# Reading the binding face of an MbtH family protein, one side chain at a time

## The site and the starting binder

The feature to notice first at this site is a tryptophan: broad, flat and mostly greasy, it lies on a strand of the target, with loops and a helix close by. The target is an MbtH family protein from Ralstonia, and the sequence used here may be one domain of it. Proteins of this family are best known as small partners of the enzymes that build nonribosomal peptides. The binder is a nanobody, a single antibody domain that reaches its target mainly through three loops, CDR1, CDR2 and CDR3.

Target sequence: MNRTSTGEAPSDFCVVVNDEGQYSLWRSDLPIPGGWRETGMAGNRQACIDYVDQVWTDMRPASLRQRQ

Starting binder sequence: QVQLVESGGGLVQAGDSLRLSCAASGRGFSNYAEGWFRQALGKEREFVAVISGSGGTTYYTDSVKGRFTISRDNAKNTVYLQMNSLKPEDTAVYYCARVLVPDNYPHVDEDFVAYWGQGTQVTVSS

Predicted starting complex, target first:
Amino acid sequence: MNRTSTGEAPSDFCVVVNDEGQYSLWRSDLPIPGGWRETGMAGNRQACIDYVDQVWTDMRPASLRQRQ
Amino acid sequence: QVQLVESGGGLVQAGDSLRLSCAASGRGFSNYAEGWFRQALGKEREFVAVISGSGGTTYYTDSVKGRFTISRDNAKNTVYLQMNSLKPEDTAVYYCARVLVPDNYPHVDEDFVAYWGQGTQVTVSS
Repeated sequence: MNRTSTGEAPSDFCVVVNDEGQYSLWRSDLPIPGGWRETGMAGNRQACIDYVDQVWTDMRPASLRQRQ
Repeated sequence: QVQLVESGGGLVQAGDSLRLSCAASGRGFSNYAEGWFRQALGKEREFVAVISGSGGTTYYTDSVKGRFTISRDNAKNTVYLQMNSLKPEDTAVYYCARVLVPDNYPHVDEDFVAYWGQGTQVTVSS
């Protein structure tokens, strides 16, 4: 087996986002920290990383984008 | 894609200092937390230090507090680990890591690492 033990149990991840438009991984079995909310994306860790790469195209916080 | 390249490892004597660098490619360096993990022979990889994207928040594992300092230079897309008062038990492969964790959650582990560097060996002889 290419994967052994530690990566399976509570291994489901989700993607969370804050009001600045910043994204993060989160473990699905943990309470979401204040200031962050679900995006609706859940899956294995790599799927969530791939999702972030697709959706977080402007890396600046939303507050910086409004300075123009 | 993101690439992380460590440098600065080597063989030193106990009590010496060493500075590791991690050069990051790709966009958005200043938005991401970056950190260091290490893996000694025969052991699991363990968290060492992390610095927030802004540089305003740092966390360290207890065994390195007061000896190691993490910093970043966002103009150079580089994170540093200054390691002072090195001990033989600090011997390990040191990995740079880009971390995707909420900035108000201090308990960083491998579950939150999105990208790893290739690692650089640090060996501390007695």

Residues are numbered sequentially along each chain as shown, not by an antibody scheme. The tryptophan is the target's Trp26. In the starting model three CDR3 residues of the binder rest against it: Pro102, Tyr105 and Phe112. The target's Trp36 and Pro33 lie near Pro102, while its Trp56 and Met59 meet CDR1.

All the structures here, and every gain or loss in binding, come from computation; none has been measured. Each mutant is compared with the reference, the best design so far, which at first is the starting binder.

## CDR3 across the tryptophan

The first mutant carries F112V. In the reference, the binder's Phe112 packs on the target's Leu25, Trp26 and Arg27. Binding after F112V is predicted to be much weaker, so the reference stays. The model gives no trustworthy placement for the mutant, which leaves its new contacts unknown. A likely reason is that valine lacks the flat aromatic ring that phenylalanine lays beside Trp26.

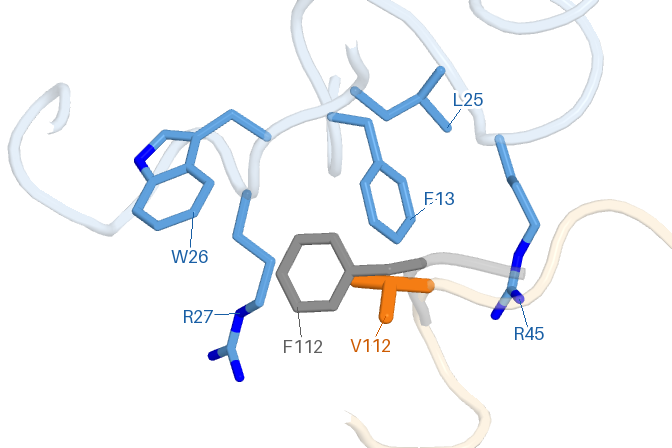
Close-up of F112V, with the old side chain in gray, the new one in orange and the target's Phe13, Leu25, Trp26, Arg27 and Arg45 in blue. In every panel, a dashed line is a polar contact in that particular model; the text follows the consensus of the predictions, so the two can differ.

The next mutant carries P102L. The binder's Pro102 sits among the target's Ser24, Trp26, Pro33 and Trp36. The P102L variant of the binder is predicted to lose affinity, and the reference is unchanged. Again the model cannot settle on a pose. Leucine is greasy too, so greasiness alone is evidently not enough; the compact, rigid ring of proline may be what fits here.

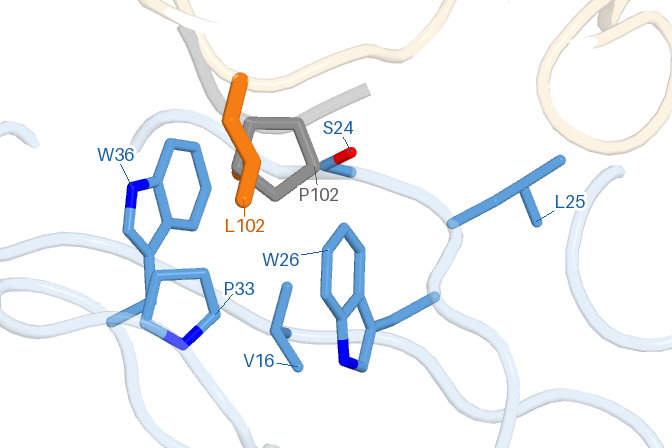
Close-up of P102L beside the target's Val16, Ser24, Leu25, Trp26, Pro33 and Trp36.

F112I returns to the phenylalanine that touches the target's Leu25, Trp26 and Arg27. The F112I variant is predicted to leave this binder far less able to bind the target, and the reference stays. No reliable pose emerges. Isoleucine is bulkier than valine but equally without an aromatic ring, which fits the idea that the ring matters.

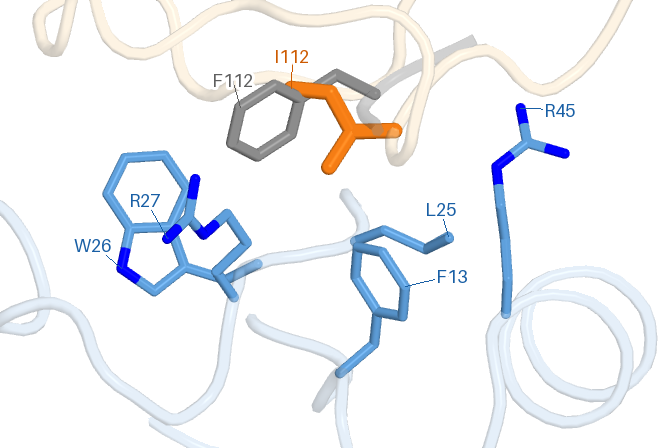
Close-up of F112I beside the target's Phe13, Leu25, Trp26, Arg27 and Arg45.

Another mutant combines G28T, P102T, D103E and Y105I. In the reference, the binder's Gly28 grazes Met59 of the target, Pro102 fills its place by the tryptophans, Asp103 skims Trp36, and Tyr105 packs on Trp26. Binding after these four replacements is predicted to be much weaker, and none is kept. The model is unsure where the mutant sits. Losing the proline ring and the aromatic ring of Tyr105 could both contribute, but the group cannot be divided into separate effects.

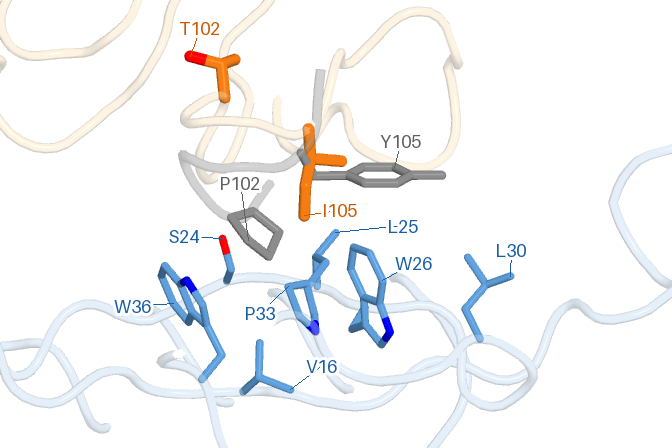
Close-up of P102T and Y105I, with the variant laid onto the earlier design's pose, beside the target's Val16, Ser24, Leu25, Trp26, Leu30, Pro33 and Trp36.

## The CDR1 edge

Y32R moves to the first loop. The binder's Tyr32 packs on the target's Trp56 and Met59. The Y32R variant of the binder is predicted to gain a great deal of affinity, and it becomes the new reference, so Arg32 is carried forward. Arg32 still packs on Trp56 and Met59, and it adds a salt bridge with the target's Asp53. Elsewhere, Asn104 gains a hydrogen bond to Trp36, while Asn31 loses its bond to the backbone of Met59. The probable benefit is charge: a positive side chain now faces a negative one.

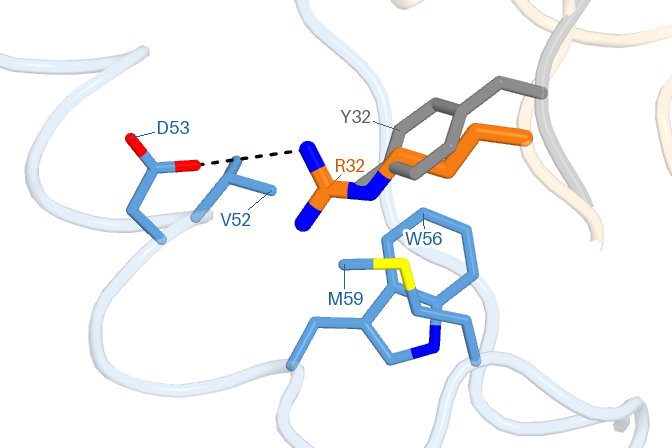
Close-up of Y32R beside the target's Val52, Asp53, Trp56 and Met59.

## The middle of CDR3

P102V tests the proline again, now with Arg32 present. Pro102 still packs on the target's Ser24, Trp26, Pro33 and Trp36. The P102V variant is predicted to leave this binder far less able to bind the target, and the reference holds. Its pose is too uncertain to read contacts from. Valine is compact and greasy but has no ring, so proline's rigid shape remains a reasonable explanation.

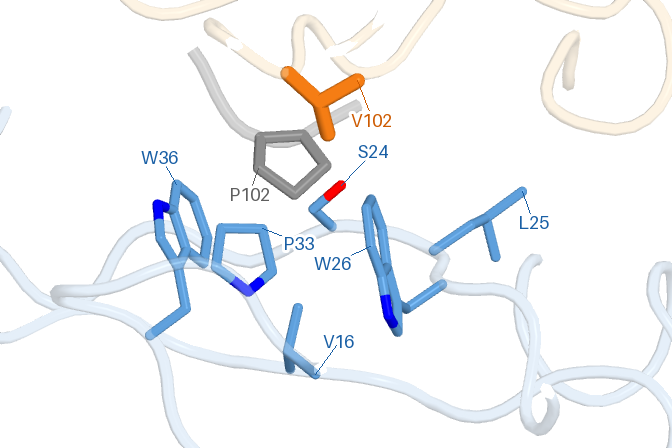
Close-up of P102V, with the variant laid onto the earlier design's pose, beside the target's Val16, Ser24, Leu25, Trp26, Pro33 and Trp36.

The following mutant joins S54G, V101I, P102L and F112Y. Ser54, in CDR2, has no steady contact with the target. Val101 makes a hydrogen bond to Ser24 through its own backbone, Pro102 packs by the tryptophans, and Phe112 now rests on Leu25 and Trp26. Binding after this set of replacements is predicted to be much weaker, and the set is dropped. The model finds no dependable arrangement. P102L alone already looked harmful in the starting binder, so it may contribute here, but the shares of the other three stay unknown.

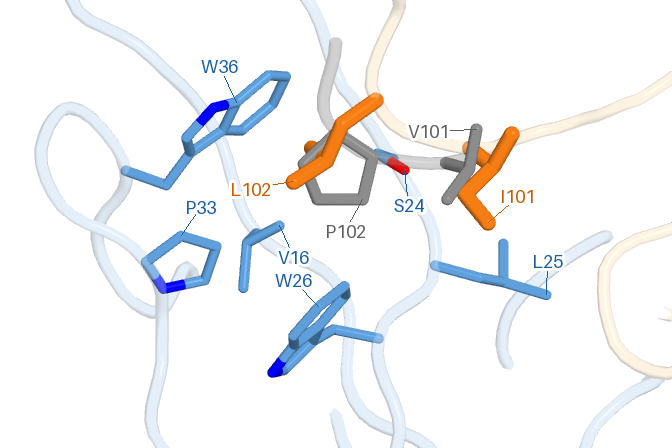
Close-up of P102L and V101I beside the target's Val16, Ser24, Leu25, Trp26, Pro33 and Trp36.

Next come G28N, L100Y, D103T and D111S together. Gly28 grazes the target's Met59 and Asp103 skims Trp36. Leu100 packs on Ser24, Leu25 and Val52, and its backbone bonds to Ser24 and to the backbone of Leu25. Asp111 packs on Phe13 and forms a salt bridge with Arg27. The variant of the binder with these four replacements is predicted to gain affinity, and all four join the reference. Tyr100 keeps both backbone bonds, packs on Leu25, Val52 and Asp53, and adds a hydrogen bond to Asp53. Asn28 and Thr103 make only light contacts. Ser111 keeps Phe13 but gives up the salt bridge, and Arg32 loses its own with Asp53. The polar group on Tyr100 may help by meeting Asp53, yet the gain belongs to the four as a group.

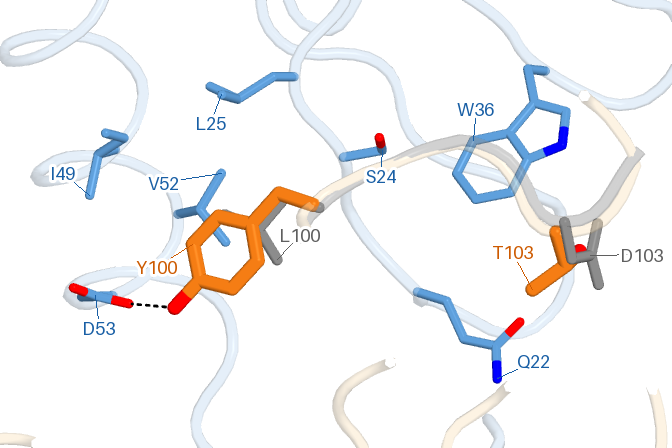
Close-up of L100Y and D103T beside the target's Gln22, Ser24, Leu25, Trp36, Ile49, Val52 and Asp53.

## Around Asp53 and Trp56

Y115N changes the far end of CDR3, where the binder's Tyr115 forms a hydrogen bond to the target's Asp53. The Y115N variant is predicted to leave this binder less able to bind the target, and Tyr115 stays. Asn115 has no steady contact. Arg32 regains its salt bridge with Asp53 and Tyr100 packs on Ile49, but Phe112 no longer packs on Leu25. Asparagine is polar but much smaller than tyrosine, so it may simply be too short to replace the lost bond.

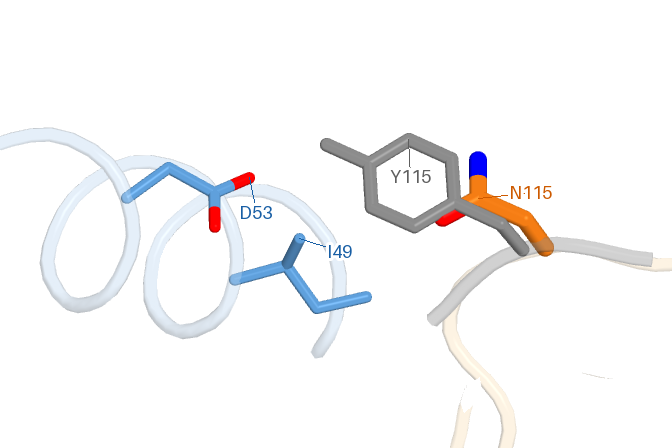
Close-up of Y115N beside the target's Ile49 and Asp53.

N28T returns to CDR1, where the binder's Asn28 lightly touches the target's Trp56, Thr57 and Met59. Binding after N28T is predicted to be weaker, and Asn28 is retained. Thr28 has no steady contact, and the neighboring Asn31 stops packing on Trp56, although Arg32 again pairs with Asp53. The smaller threonine may give up some useful touch along this edge, but the contacts explain the result only in part.

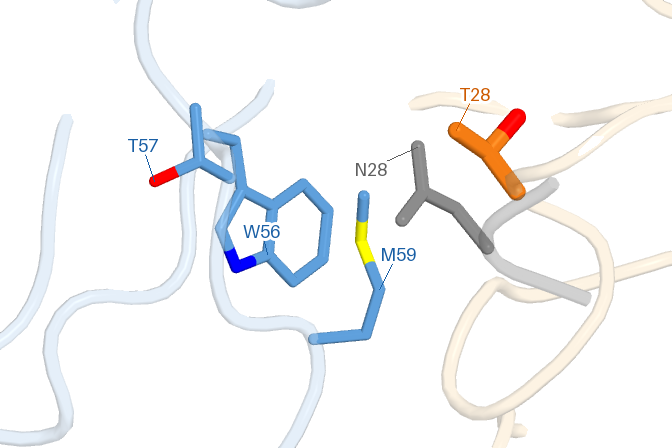
Close-up of N28T beside the target's Trp56, Thr57 and Met59.

## CDR3 from Asn104 to Phe112, and back to Pro102

F112Q puts a polar chain where the binder's Phe112 packs on the target's Leu25 and Trp26. The F112Q variant of the binder is predicted to lose much of its affinity, and the reference stands. The model does not place it with confidence. Glutamine, like valine and isoleucine, has no aromatic ring to set against Trp26.

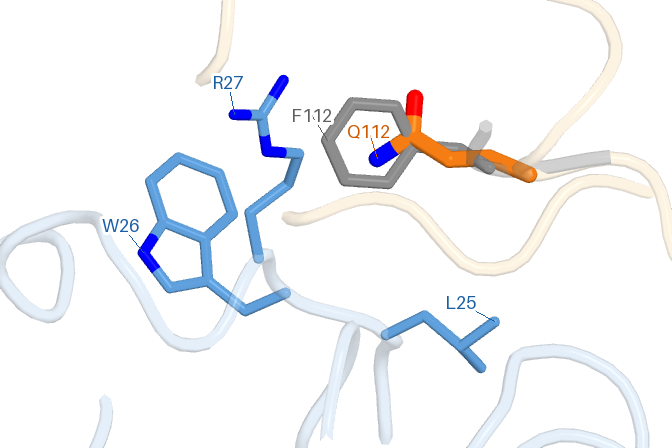
Close-up of F112Q beside the target's Leu25, Trp26 and Arg27.

A further mutant combines N104A, Y105E, E110G and V113G. The side chain of Asn104 bonds to the backbone of the target's Gly34 and to Trp36; Tyr105 packs on Trp26; Glu110 grazes Arg45; and Val113 bonds to Arg45 through its own backbone. These replacements are predicted to leave this binder far less able to bind the target, and none is carried forward. No firm pose is available. Alanine cannot make asparagine's side-chain hydrogen bonds, and glutamate brings charge to a greasy surface, but the loss cannot be assigned to either one.

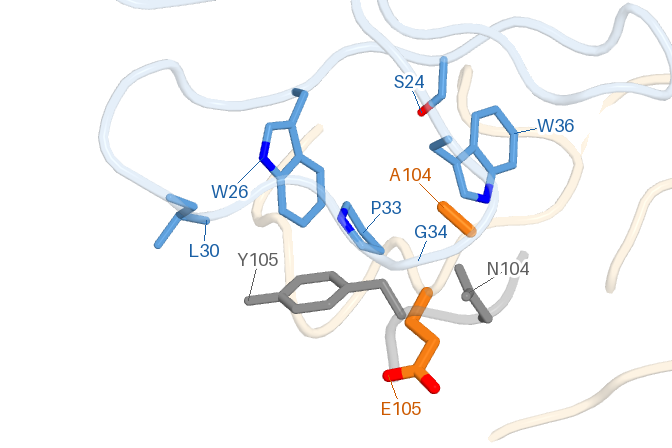
Close-up of N104A and Y105E, with the variant laid onto the earlier design's pose, beside the target's Ser24, Trp26, Leu30, Pro33, Gly34 and Trp36.

Then N28T, Y100L, S111D and F112W are made together. Asn28 touches the CDR1 edge of the site, Tyr100 packs on Leu25, Val52 and Asp53 and bonds to Asp53, Ser111 packs on Phe13, and Phe112 packs on Leu25 and Trp26. Binding after these four replacements is predicted to be much weaker, and the reference is untouched. This time the contacts can be read. Asp111 forms a salt bridge with Arg27, Arg32 pairs with Asp53, and Trp112 covers Leu25, Trp26 and Arg27. Leu100 keeps its backbone bonds but, being greasy, has no polar group to offer Asp53. That loss may matter, as may N28T, which looked unfavorable alone; the group does not separate them.

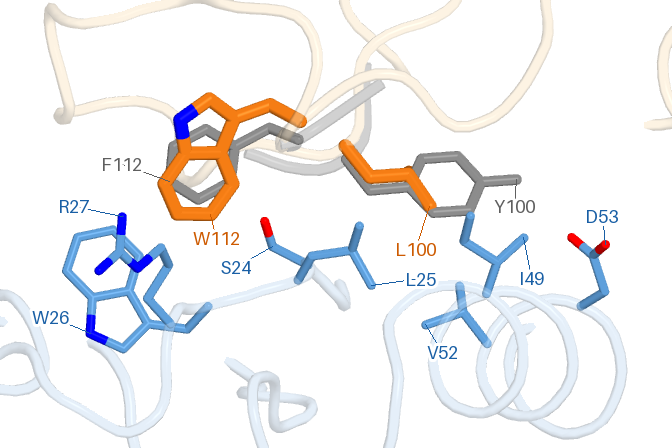
Close-up of Y100L and F112W beside the target's Ser24, Leu25, Trp26, Arg27, Ile49, Val52 and Asp53.

P102S exchanges the proline among Ser24, Trp26, Pro33 and Trp36 for a small polar residue. The P102S variant of the binder is predicted to lose much of its affinity, and Pro102 remains. Ser102 packs only on Trp36. Nearby, Val101 loses its backbone bond to Ser24, and Asn104 loses its bonds to Gly34 and Trp36. Arg32 does pair with Asp53 here, and Tyr100 reaches Ile49. Serine has neither the ring nor the bulk of proline, which probably leaves this stretch of CDR3 poorly supported.

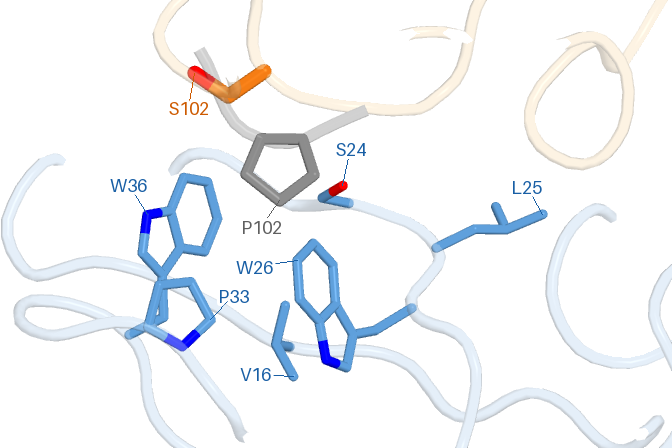
Close-up of P102S beside the target's Val16, Ser24, Leu25, Trp26, Pro33 and Trp36.

## CDR2, and CDR1 once more

G53H works in CDR2, where the binder's Gly53 has no steady contact with the target. The G53H variant is predicted to leave this binder better able to bind the target, and His53 enters the reference. It only grazes the target's Gln22. Elsewhere, Arg32 regains its salt bridge with Asp53 and Tyr100 packs on Ile49. Both changes also appear in mutants that fared worse, so they cannot account for the gain by themselves, and the contacts leave it largely unexplained.

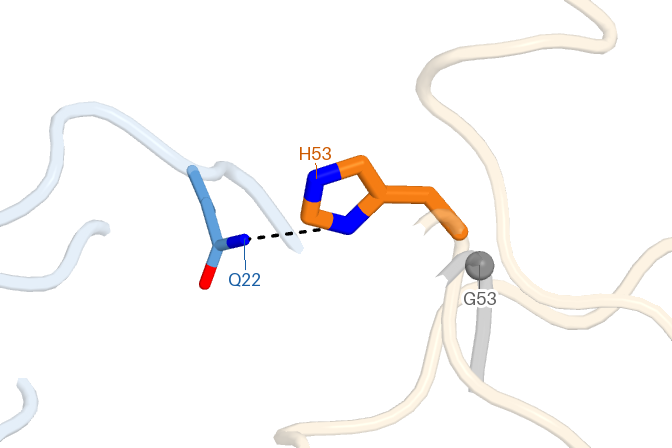
Close-up of G53H beside the target's Gln22.

R32Y puts the original tyrosine back into the current reference. Arg32 has a salt bridge with the target's Asp53, a side-chain hydrogen bond to the backbone of Trp56, and packing on Trp56. Binding after R32Y is predicted to be much weaker, so Arg32 stays. Tyr32 keeps only the packing on Trp56, and Tyr100 no longer packs on Asp53. Tyrosine has no positive charge to pair with Asp53, which agrees with the result of the opposite replacement earlier.

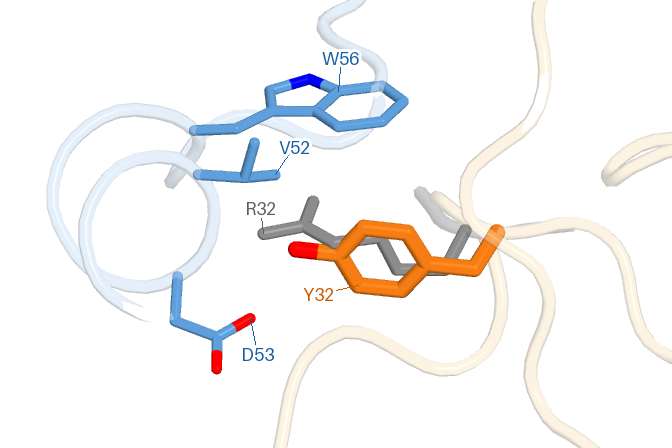
Close-up of R32Y beside the target's Val52, Asp53 and Trp56.

The best design overall is therefore the one with His53, which also carries Asn28, Arg32, Tyr100, Thr103 and Ser111. It is predicted to bind far better than the starting binder, and its modelled interface is a confident one. In it, the binder's Asp109 forms a salt bridge with the target's Arg27, the residue that Asp111 paired with at the start.

Best design sequence: QVQLVESGGGLVQAGDSLRLSCAASGRNFSNRAEGWFRQALGKEREFVAVISHSGGTTYYTDSVKGRFTISRDNAKNTVYLQMNSLKPEDTAVYYCARVYVPTNYPHVDESFVAYWGQGTQVTVSS

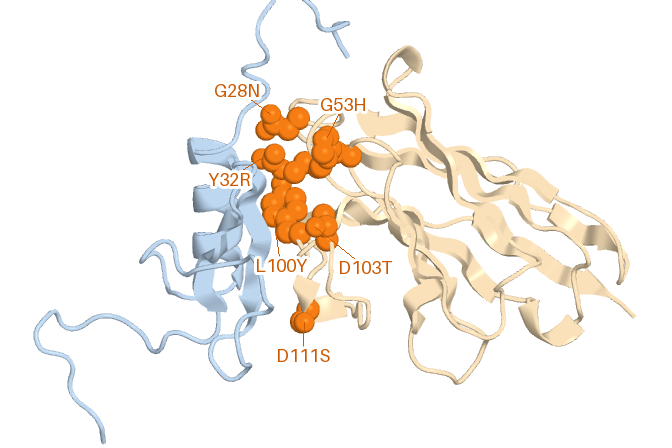
The whole complex, with the target in pale blue, the binder in pale orange and the side chains that differ from the start as orange spheres.

## What this target wants from a binder

The predictions favor a binder that treats the site as two neighboring regions. Around the target's Trp26, Pro33 and Trp36 they favor proline at position 102: leucine, valine and serine each look worse alone, so neither greasiness nor small size is a substitute. At position 112 they favor phenylalanine over valine, isoleucine and glutamine. Tyrosine and tryptophan were tried there only alongside other changes, so whether another aromatic residue would serve is open. Asn104 and Tyr105 make sensible contacts, but their individual worth is untested.

Around Asp53, the predictions favor positive charge and polar groups. Arginine at position 32 has the clearest support, since exchanging it with tyrosine was tested in both directions. Tyr115 is favored over asparagine. Tyr100 looks useful for its hydrogen bond to Asp53, but it was only ever changed in company. The same caution applies to Thr103 and Ser111.

At the edges, asparagine is favored over threonine at position 28, and histidine over glycine at position 53, though the contacts explain neither choice well. What to avoid is clearest in CDR3: taking away the ring at Pro102 or the aromatic ring at Phe112. A restored salt bridge with Asp53 did not rescue the mutants that lost Pro102 or Tyr115, so one good contact should not be expected to pay for the loss of another.